Side-chain swaps in a minibinder against ChpB

The target is the endoribonuclease toxin ChpB from Escherichia coli.

Target sequence: MVKKSEFERGDIVLVGFDPASGHEQQGAGRPALVLSVQAFNQLGMTLVAPITQGGNFARYAGFSVPLHCEEGDVHGVVLVNQVRMMDLHARLAKRIGLAADEVVEEALLRLQAVVE

Starting binder sequence: SIKEKFKELEELLKKLDEKYKDDEYNQDNIVKLKAFIPMLKEAADDDGDYTKEQIEAFLDFAIAFAKFLQ

Modelled complex:
């Protein structure tokens, strides 16, 4: 039976850095915005952009998209220039919220603008 | 065409691999993109859950990401 990915474009996830440990400290992971659609994510790899909370946002100008989501208490910027592919299932990622459509659209537009 | 997009992605990855051979962060992304190609090829061959249009969109996205790394 083929499993469908539980991760959809727009999901905000917490991603653990040490899934091999098995410790519940996965909650100390980094928030990230899922940019790839569910059908893509079912292939086993998901494109995510990290979300930084606090710090110096000015150095990411042009590639940072402001994000404020009360669900999961995530407030910061999406770092579009740091997108990466991750196996979210293997890293025990947990969905903690859903970003507003305009945040997702802006992140995708900035990613597209860099490659054109 | 799908075949042309696979060829383009593979050529991009060859250039990226050489350019970033000593760059751990970018090599991690390149390795993951390389692993994604056979998964897409199997998905395209299997008359499975994916349409031709979906496979093209996945390839377009992968190509865009590879170009971002350039």
């Amino acid at each position: 039976m083929v499993k469908k990915s539980e991760f959809e474009r727009g999901d905000i996830v917490l991603v653990g850095f040490d899934p091999a440990s098995g410790h519940e400290q996965q909650g100390a992971g980094r928030p990230a915005l899922v940019l790839s659609v569910q059908a893509f994510n079912q292939l086993g790899m998901t494109l995510v952009a990290p979300i930084t909370q606090g710090g110096n946002f000015a150095r990411y100008a042009g590639f940072s998209v402001p994000l404020h989501c009360e669900e999961g208490d995530v407030h910061g910027v999406v770092l579009v220039n740091q997108v990466r592919m991750m196996d979210l299932h293997a890293r025990l990622a947990k969905r903690i919220g859903l970003a507003a459509d305009e945040v997702v659209e802006e992140a995708l537009l900035r990613l597209q603008a860099v490659v054109e | 065409s799908i075949k042309e997009k696979f060829k383009e992605l593979e050529e991009l990855l060859k250039k990226l691999d050489e350019k970033y051979k000593d760059d751990e962060y970018n090599q991690d992304n390149i390795v993951k993109l390389k692993a994604f190609i056979p998964m897409l090829k199997e998905a395209a061959d299997d008359d499975g859950d994916y349409t031709k249009e979906q496979i093209e969109a996945f390839l377009d996205f992968a190509i865009a990401f590879a170009k971002f790394l350039q």

All structures and binding effects described here are computed predictions, not measurements.

Step 1. Following F68K, in the binder's third helix, predicted binding to the target is reduced. The swap replaces an aromatic ring with a flexible, positively charged chain. Neither version can be placed reliably on ChpB, so the loss of nonpolar surface is only a possible cause. The starting design remains the current lead.

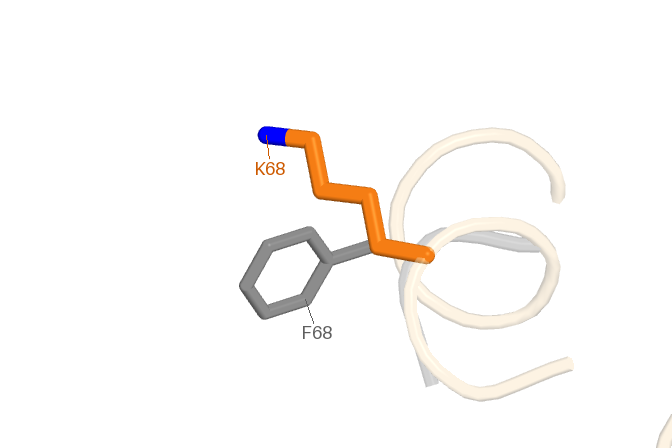
F68K, with the old binder laid onto the new pose, the old side chain gray and the new one orange; target residues, blue in close-ups, are too distant to be drawn. Dashes in these pictures mark polar contacts in a single prediction; the text counts only contacts that most of the models share.

Step 2. What F68L does to predicted binding is leave it about as is. Leucine gives up the ring but stays hydrophobic, which suggests that this position tolerates a nonpolar replacement better than a charged one. The binder's placement is still uncertain, and the swap is not kept.

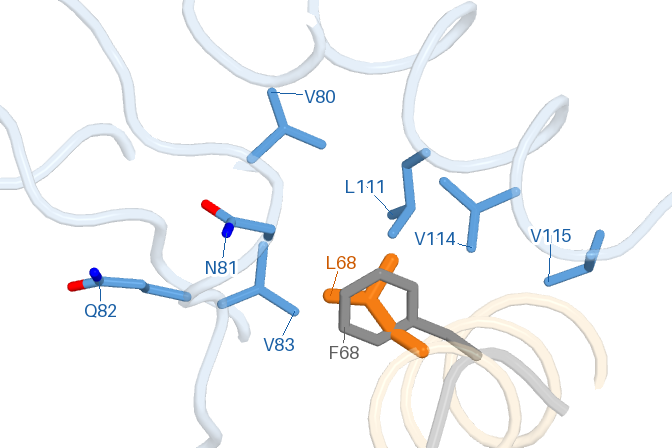
F68L, with target residues including N81, V83, L111 and V114.

Step 3. Let's talk about N29W, in the second helix. It hardly changes modelled binding. A small polar amide becomes a bulky indole, but there are no dependable contacts to interpret. The current lead keeps N29.

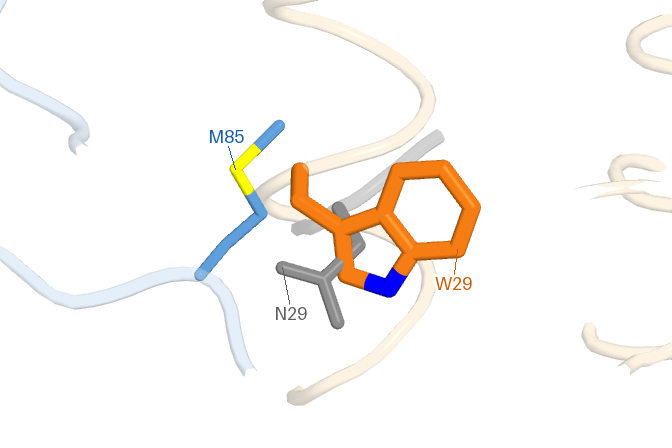
N29W and target M85, with the old binder laid onto the new pose.

Step 4. After F58D, in the third helix, the predicted affinity for the target is lower. Aspartate is short, charged and a poor helix former, so it may cost both hydrophobic packing and helix stability, though neither model settles into a clear binding mode. F58 stays.

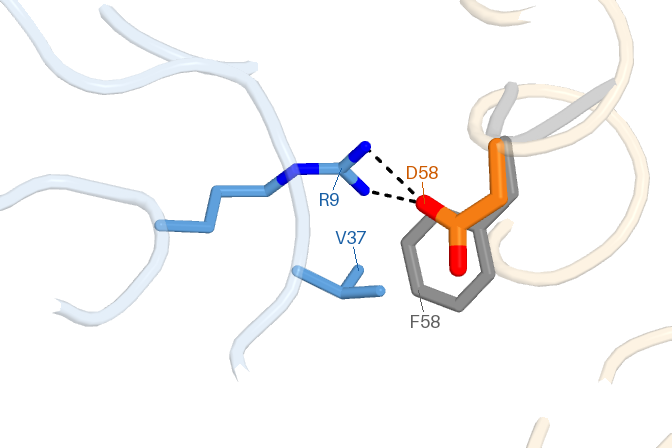
F58D and target R9 and V37, with the old binder overlaid on the new pose.

Step 5. Engagement of the target by the Y50L variant is predicted to wane. This loop residue loses its ring and its hydroxyl together, and the uncertain placement leaves open which matters. The swap is dropped.

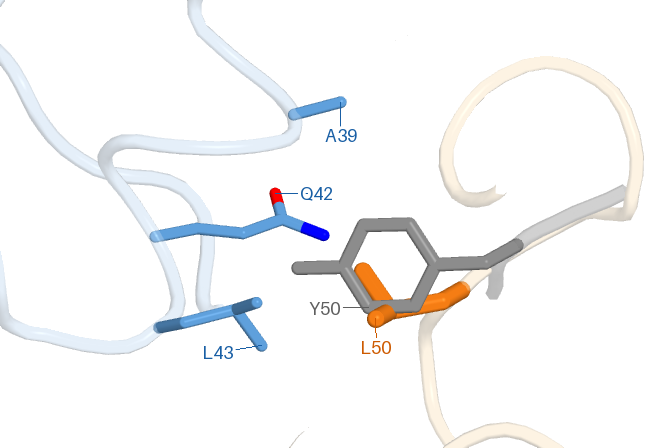
Y50L, with target A39, Q42 and L43.

Step 6. Following F61N, in the third helix, computed binding is essentially unaltered. The side chain becomes both smaller and more polar, and no trustworthy contacts separate these two effects. The current lead is unchanged.

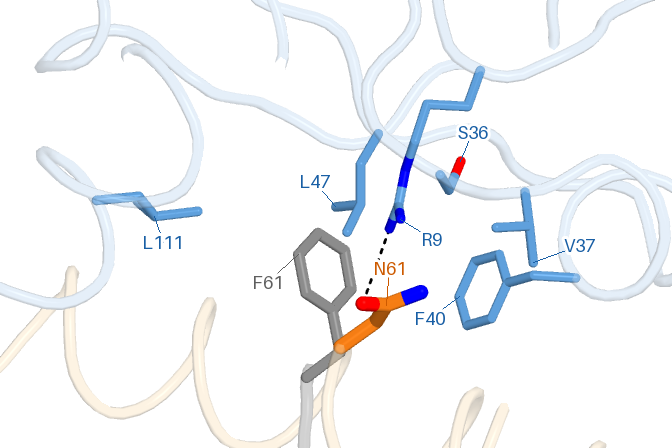
F61N, with target residues including S36, F40 and L47.

Step 7. What F36W is expected to do to binding is weaken it. This second-helix residue stays aromatic but grows. The larger ring may be harder to accommodate, although the models are too uncertain to show it. F36 is retained.

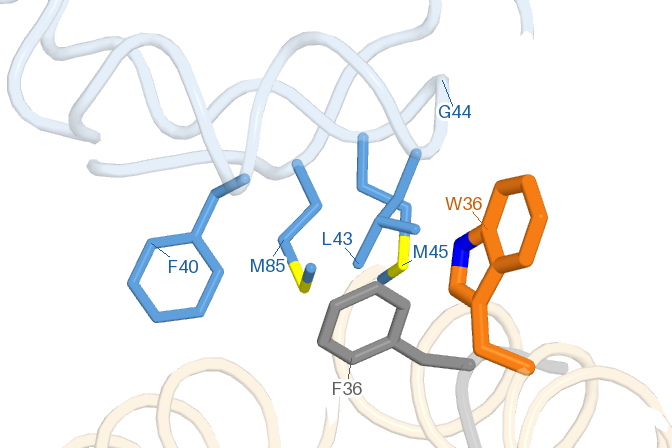
F36W, with target residues including F40, L43 and M45.

Step 8. Let's talk about Y25Q, in the second helix. It makes little difference to predicted binding. Glutamine can still form hydrogen bonds but lacks the ring, and with the complex poorly defined, neither residue has a clear partner. The swap is set aside.

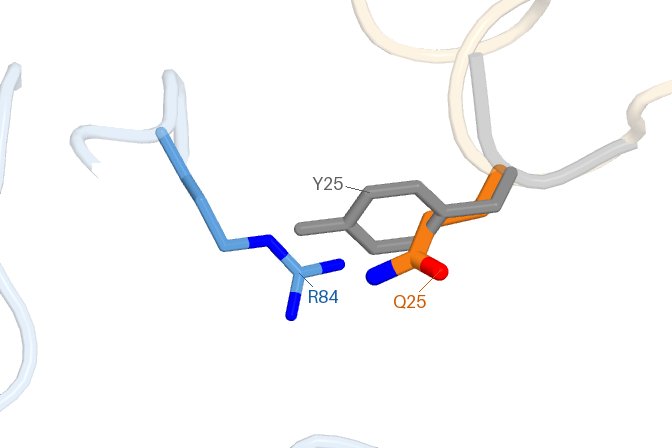
Y25Q and target R84, with the old binder superimposed on the new pose.

Step 9. After F65W, in the third helix, the computed affinity is lower. Extra bulk is again a plausible cause, with no reliable contacts to confirm it. The starting design is still the current lead.

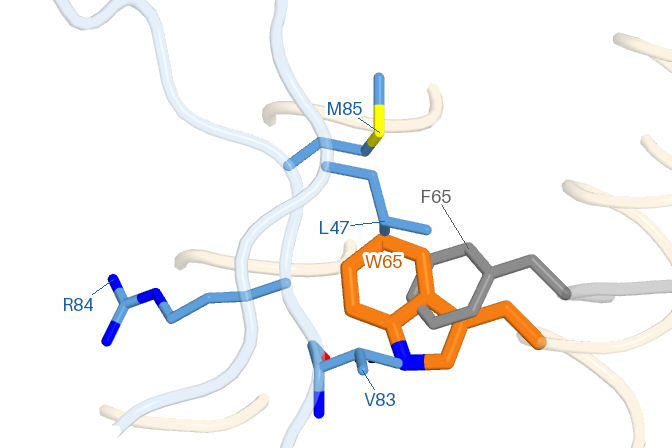
F65W, with target L47, V83, R84 and M85.

Step 10. Engagement of the target by the F68Y variant is predicted to persist nearly unchanged. The binding mode remains unresolved, but tyrosine, like leucine, preserves much of the nonpolar surface without adding a charge. That may be why both fare better than lysine. F68 stays.

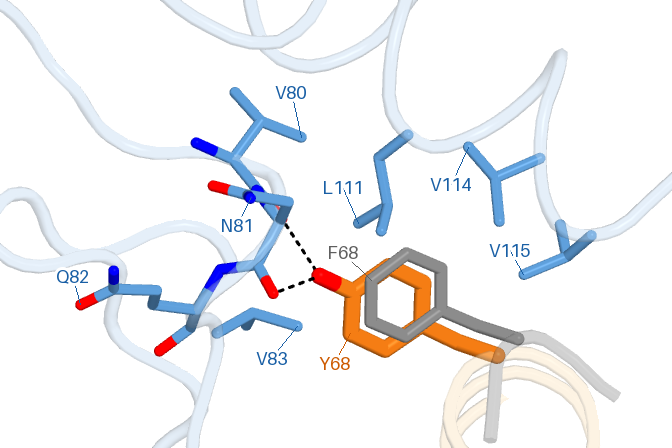
F68Y, with target residues including N81, V83, V114 and V115.

Step 11. Following M39R, in the second helix, predicted binding is enhanced. The binder now takes a well-defined position on ChpB, where its R39 forms a hydrogen bond to the backbone of target L43. Arginine has a long reach and a tip rich in hydrogen-bond donors, well suited to a backbone carbonyl, so it may help locate the helix. This variant becomes the current lead.

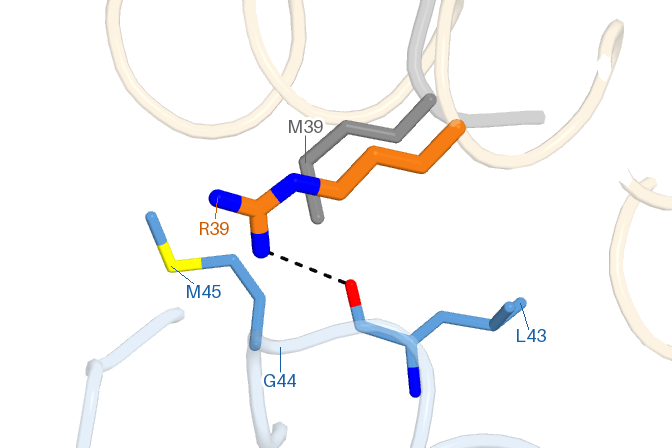
M39R, with target L43, G44 and M45.

Step 12. What F68K does to modelled binding, now with R39 present, is weaken it. In the current lead, the binder's F68 rests against target N81, V83, L111 and V114, a mostly hydrophobic patch. With lysine there, the binder can no longer be placed with confidence. Burying a charge on such a surface is likely to be costly, and the swap is rejected.

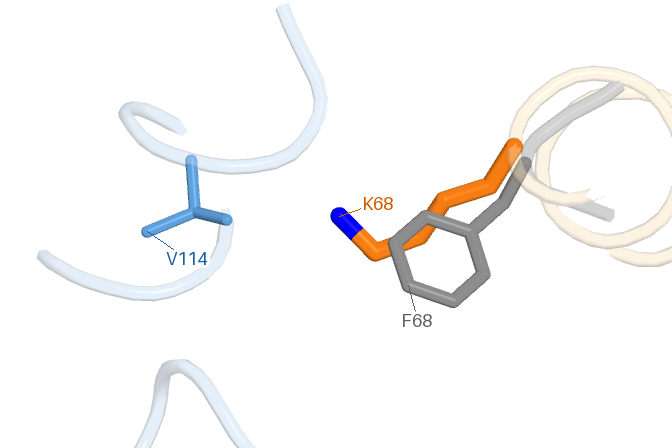
F68K and target V114, with the old binder laid onto the new pose.

Step 13. Let's talk about A64L, in the third helix. It helps predicted binding to the target. Alanine's methyl group reaches only target V115, whereas leucine also lies against L111 and Q112 on the same target helix. The longer hydrophobic side chain probably covers surface that alanine leaves open. A64L joins M39R in the current lead.

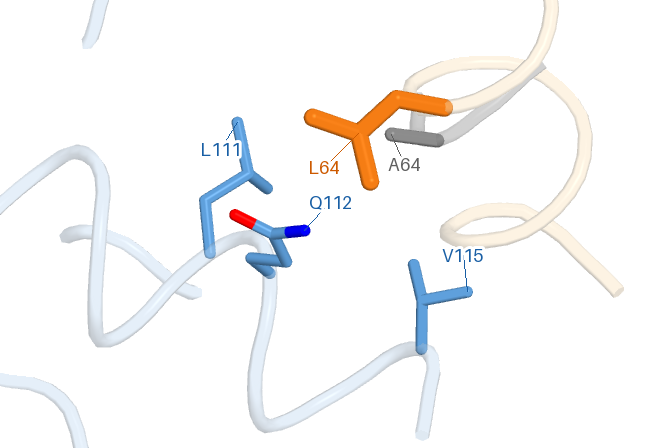
A64L, with target L111, Q112 and V115.

Step 14. After F61V, the predicted affinity is much higher. The binder's F61 touches target L35, S36, F40, L47 and L108; valine keeps only S36, F40 and L47, and the binder shifts. Its Y25 gains a hydrogen bond to the backbone of target M85, its N29 moves from target R84 to M85, and its L33 replaces its K32 against target M45. The salt bridge between binder D28 and target R84 is lost. A compact hydrophobic residue seems to let the second helix settle more favorably. Asparagine is also small yet brings no gain in step 6, perhaps because it is polar, or because that design lacks R39 and L64. F61V is carried forward.

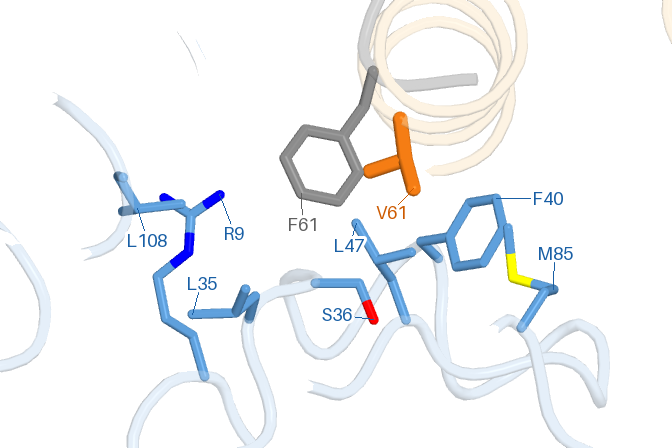
F61V, with target residues including L35, S36, F40, L47 and L108.

Step 15. Engagement of the target by the N26V variant is predicted to wane sharply. Neither residue at this second-helix position makes a lasting contact with ChpB, so the effect appears indirect. The binder shifts: its Y25 trades the backbone hydrogen bond with target M85 for one with V83 and leans on Q82, while its N29 and L33 lose their packing against target M85 and M45, respectively. The salt bridge from binder D28 to target R84 returns but evidently does not compensate. Valine may disturb the local shape of the helix, though the contacts do not reveal why the binder moves. The current lead keeps N26.

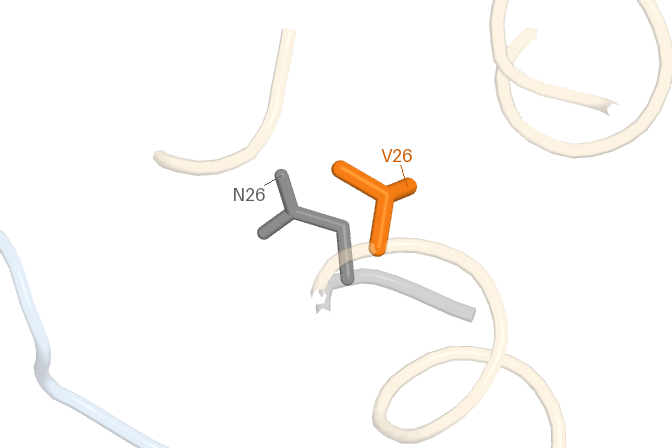
N26V, with the old binder overlaid on the new pose and no target residue near enough to be drawn.

Step 16. Following F65W, this time in the current lead with its three swaps, predicted binding is greatly reduced. Both rings sit against target L47 and M85, so the contact changes lie elsewhere. Binder N29 loses its hydrogen bond to the backbone of target M85, and binder L33 and F36 leave target M45. Binder N29 and K32 meet M45 instead, and binder Y50 reaches target A39. The larger ring may push the neighboring helix out of place, leaving a nonpolar methionine with more polar partners. The swap is discarded.

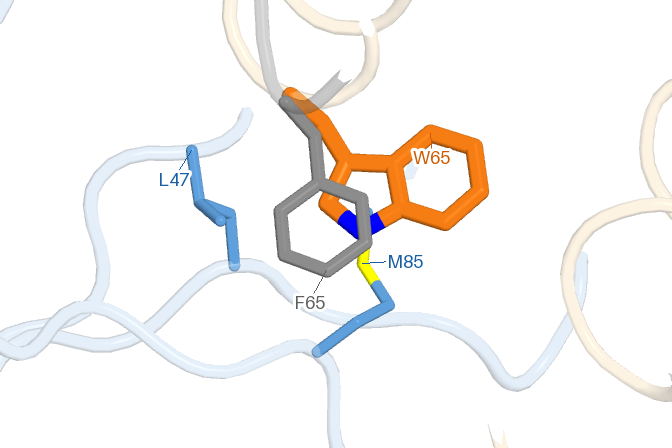
F65W, with target L47 and M85.

The best design overall is the lead from step 14, carrying M39R, F61V and A64L. It is predicted to bind far better than the starting design, and its interface is modelled with confidence.

Final binder sequence: SIKEKFKELEELLKKLDEKYKDDEYNQDNIVKLKAFIPRLKEAADDDGDYTKEQIEAFLDVAILFAKFLQ

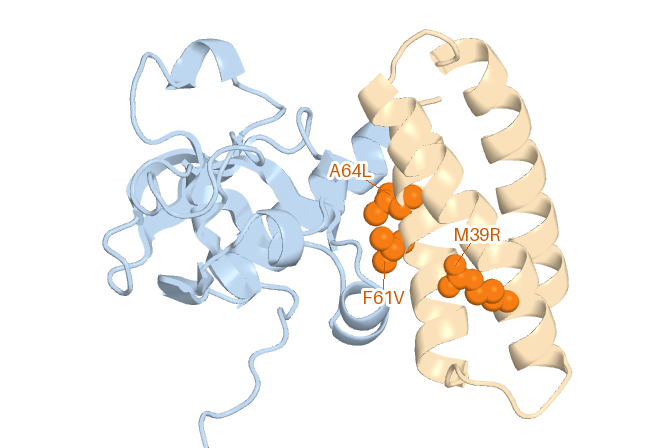
The whole final complex, with the target pale blue, the binder pale orange and the side chains that differ from the start as orange spheres.

What does ChpB want from a binder? The predictions favor a hydrophobic face on the third helix, with each side chain sized to its site. Binder F58 covers target F40 and L43, and a compact valine at binder position 61 fits against target S36, F40 and L47. Binder position 64 favors leucine over alanine for covering target L111 and V115. Binder F65 meets target L47 and M85, while binder F68 spans target N81, V83, L111, V114 and V115. Nearby, binder Y50, E53, Q54 and A57 gather around target A39, F40 and L43, with Q54 hydrogen bonding to target Q42.

On the second helix, the predictions favor nonpolar L33 and F36 against target M45, and side chains at Y25 and N29 that can hydrogen bond to the backbone of target M85. Arginine is favored over methionine at binder position 39, although its hydrogen bond is not among the final design's contacts.

The swaps to avoid in the binder, by these predictions, are charged residues on the hydrophobic face (F58D and F68K), oversized rings (F36W and F65W), Y50L in the loop, and N26V, which is costly even without a steady contact of its own.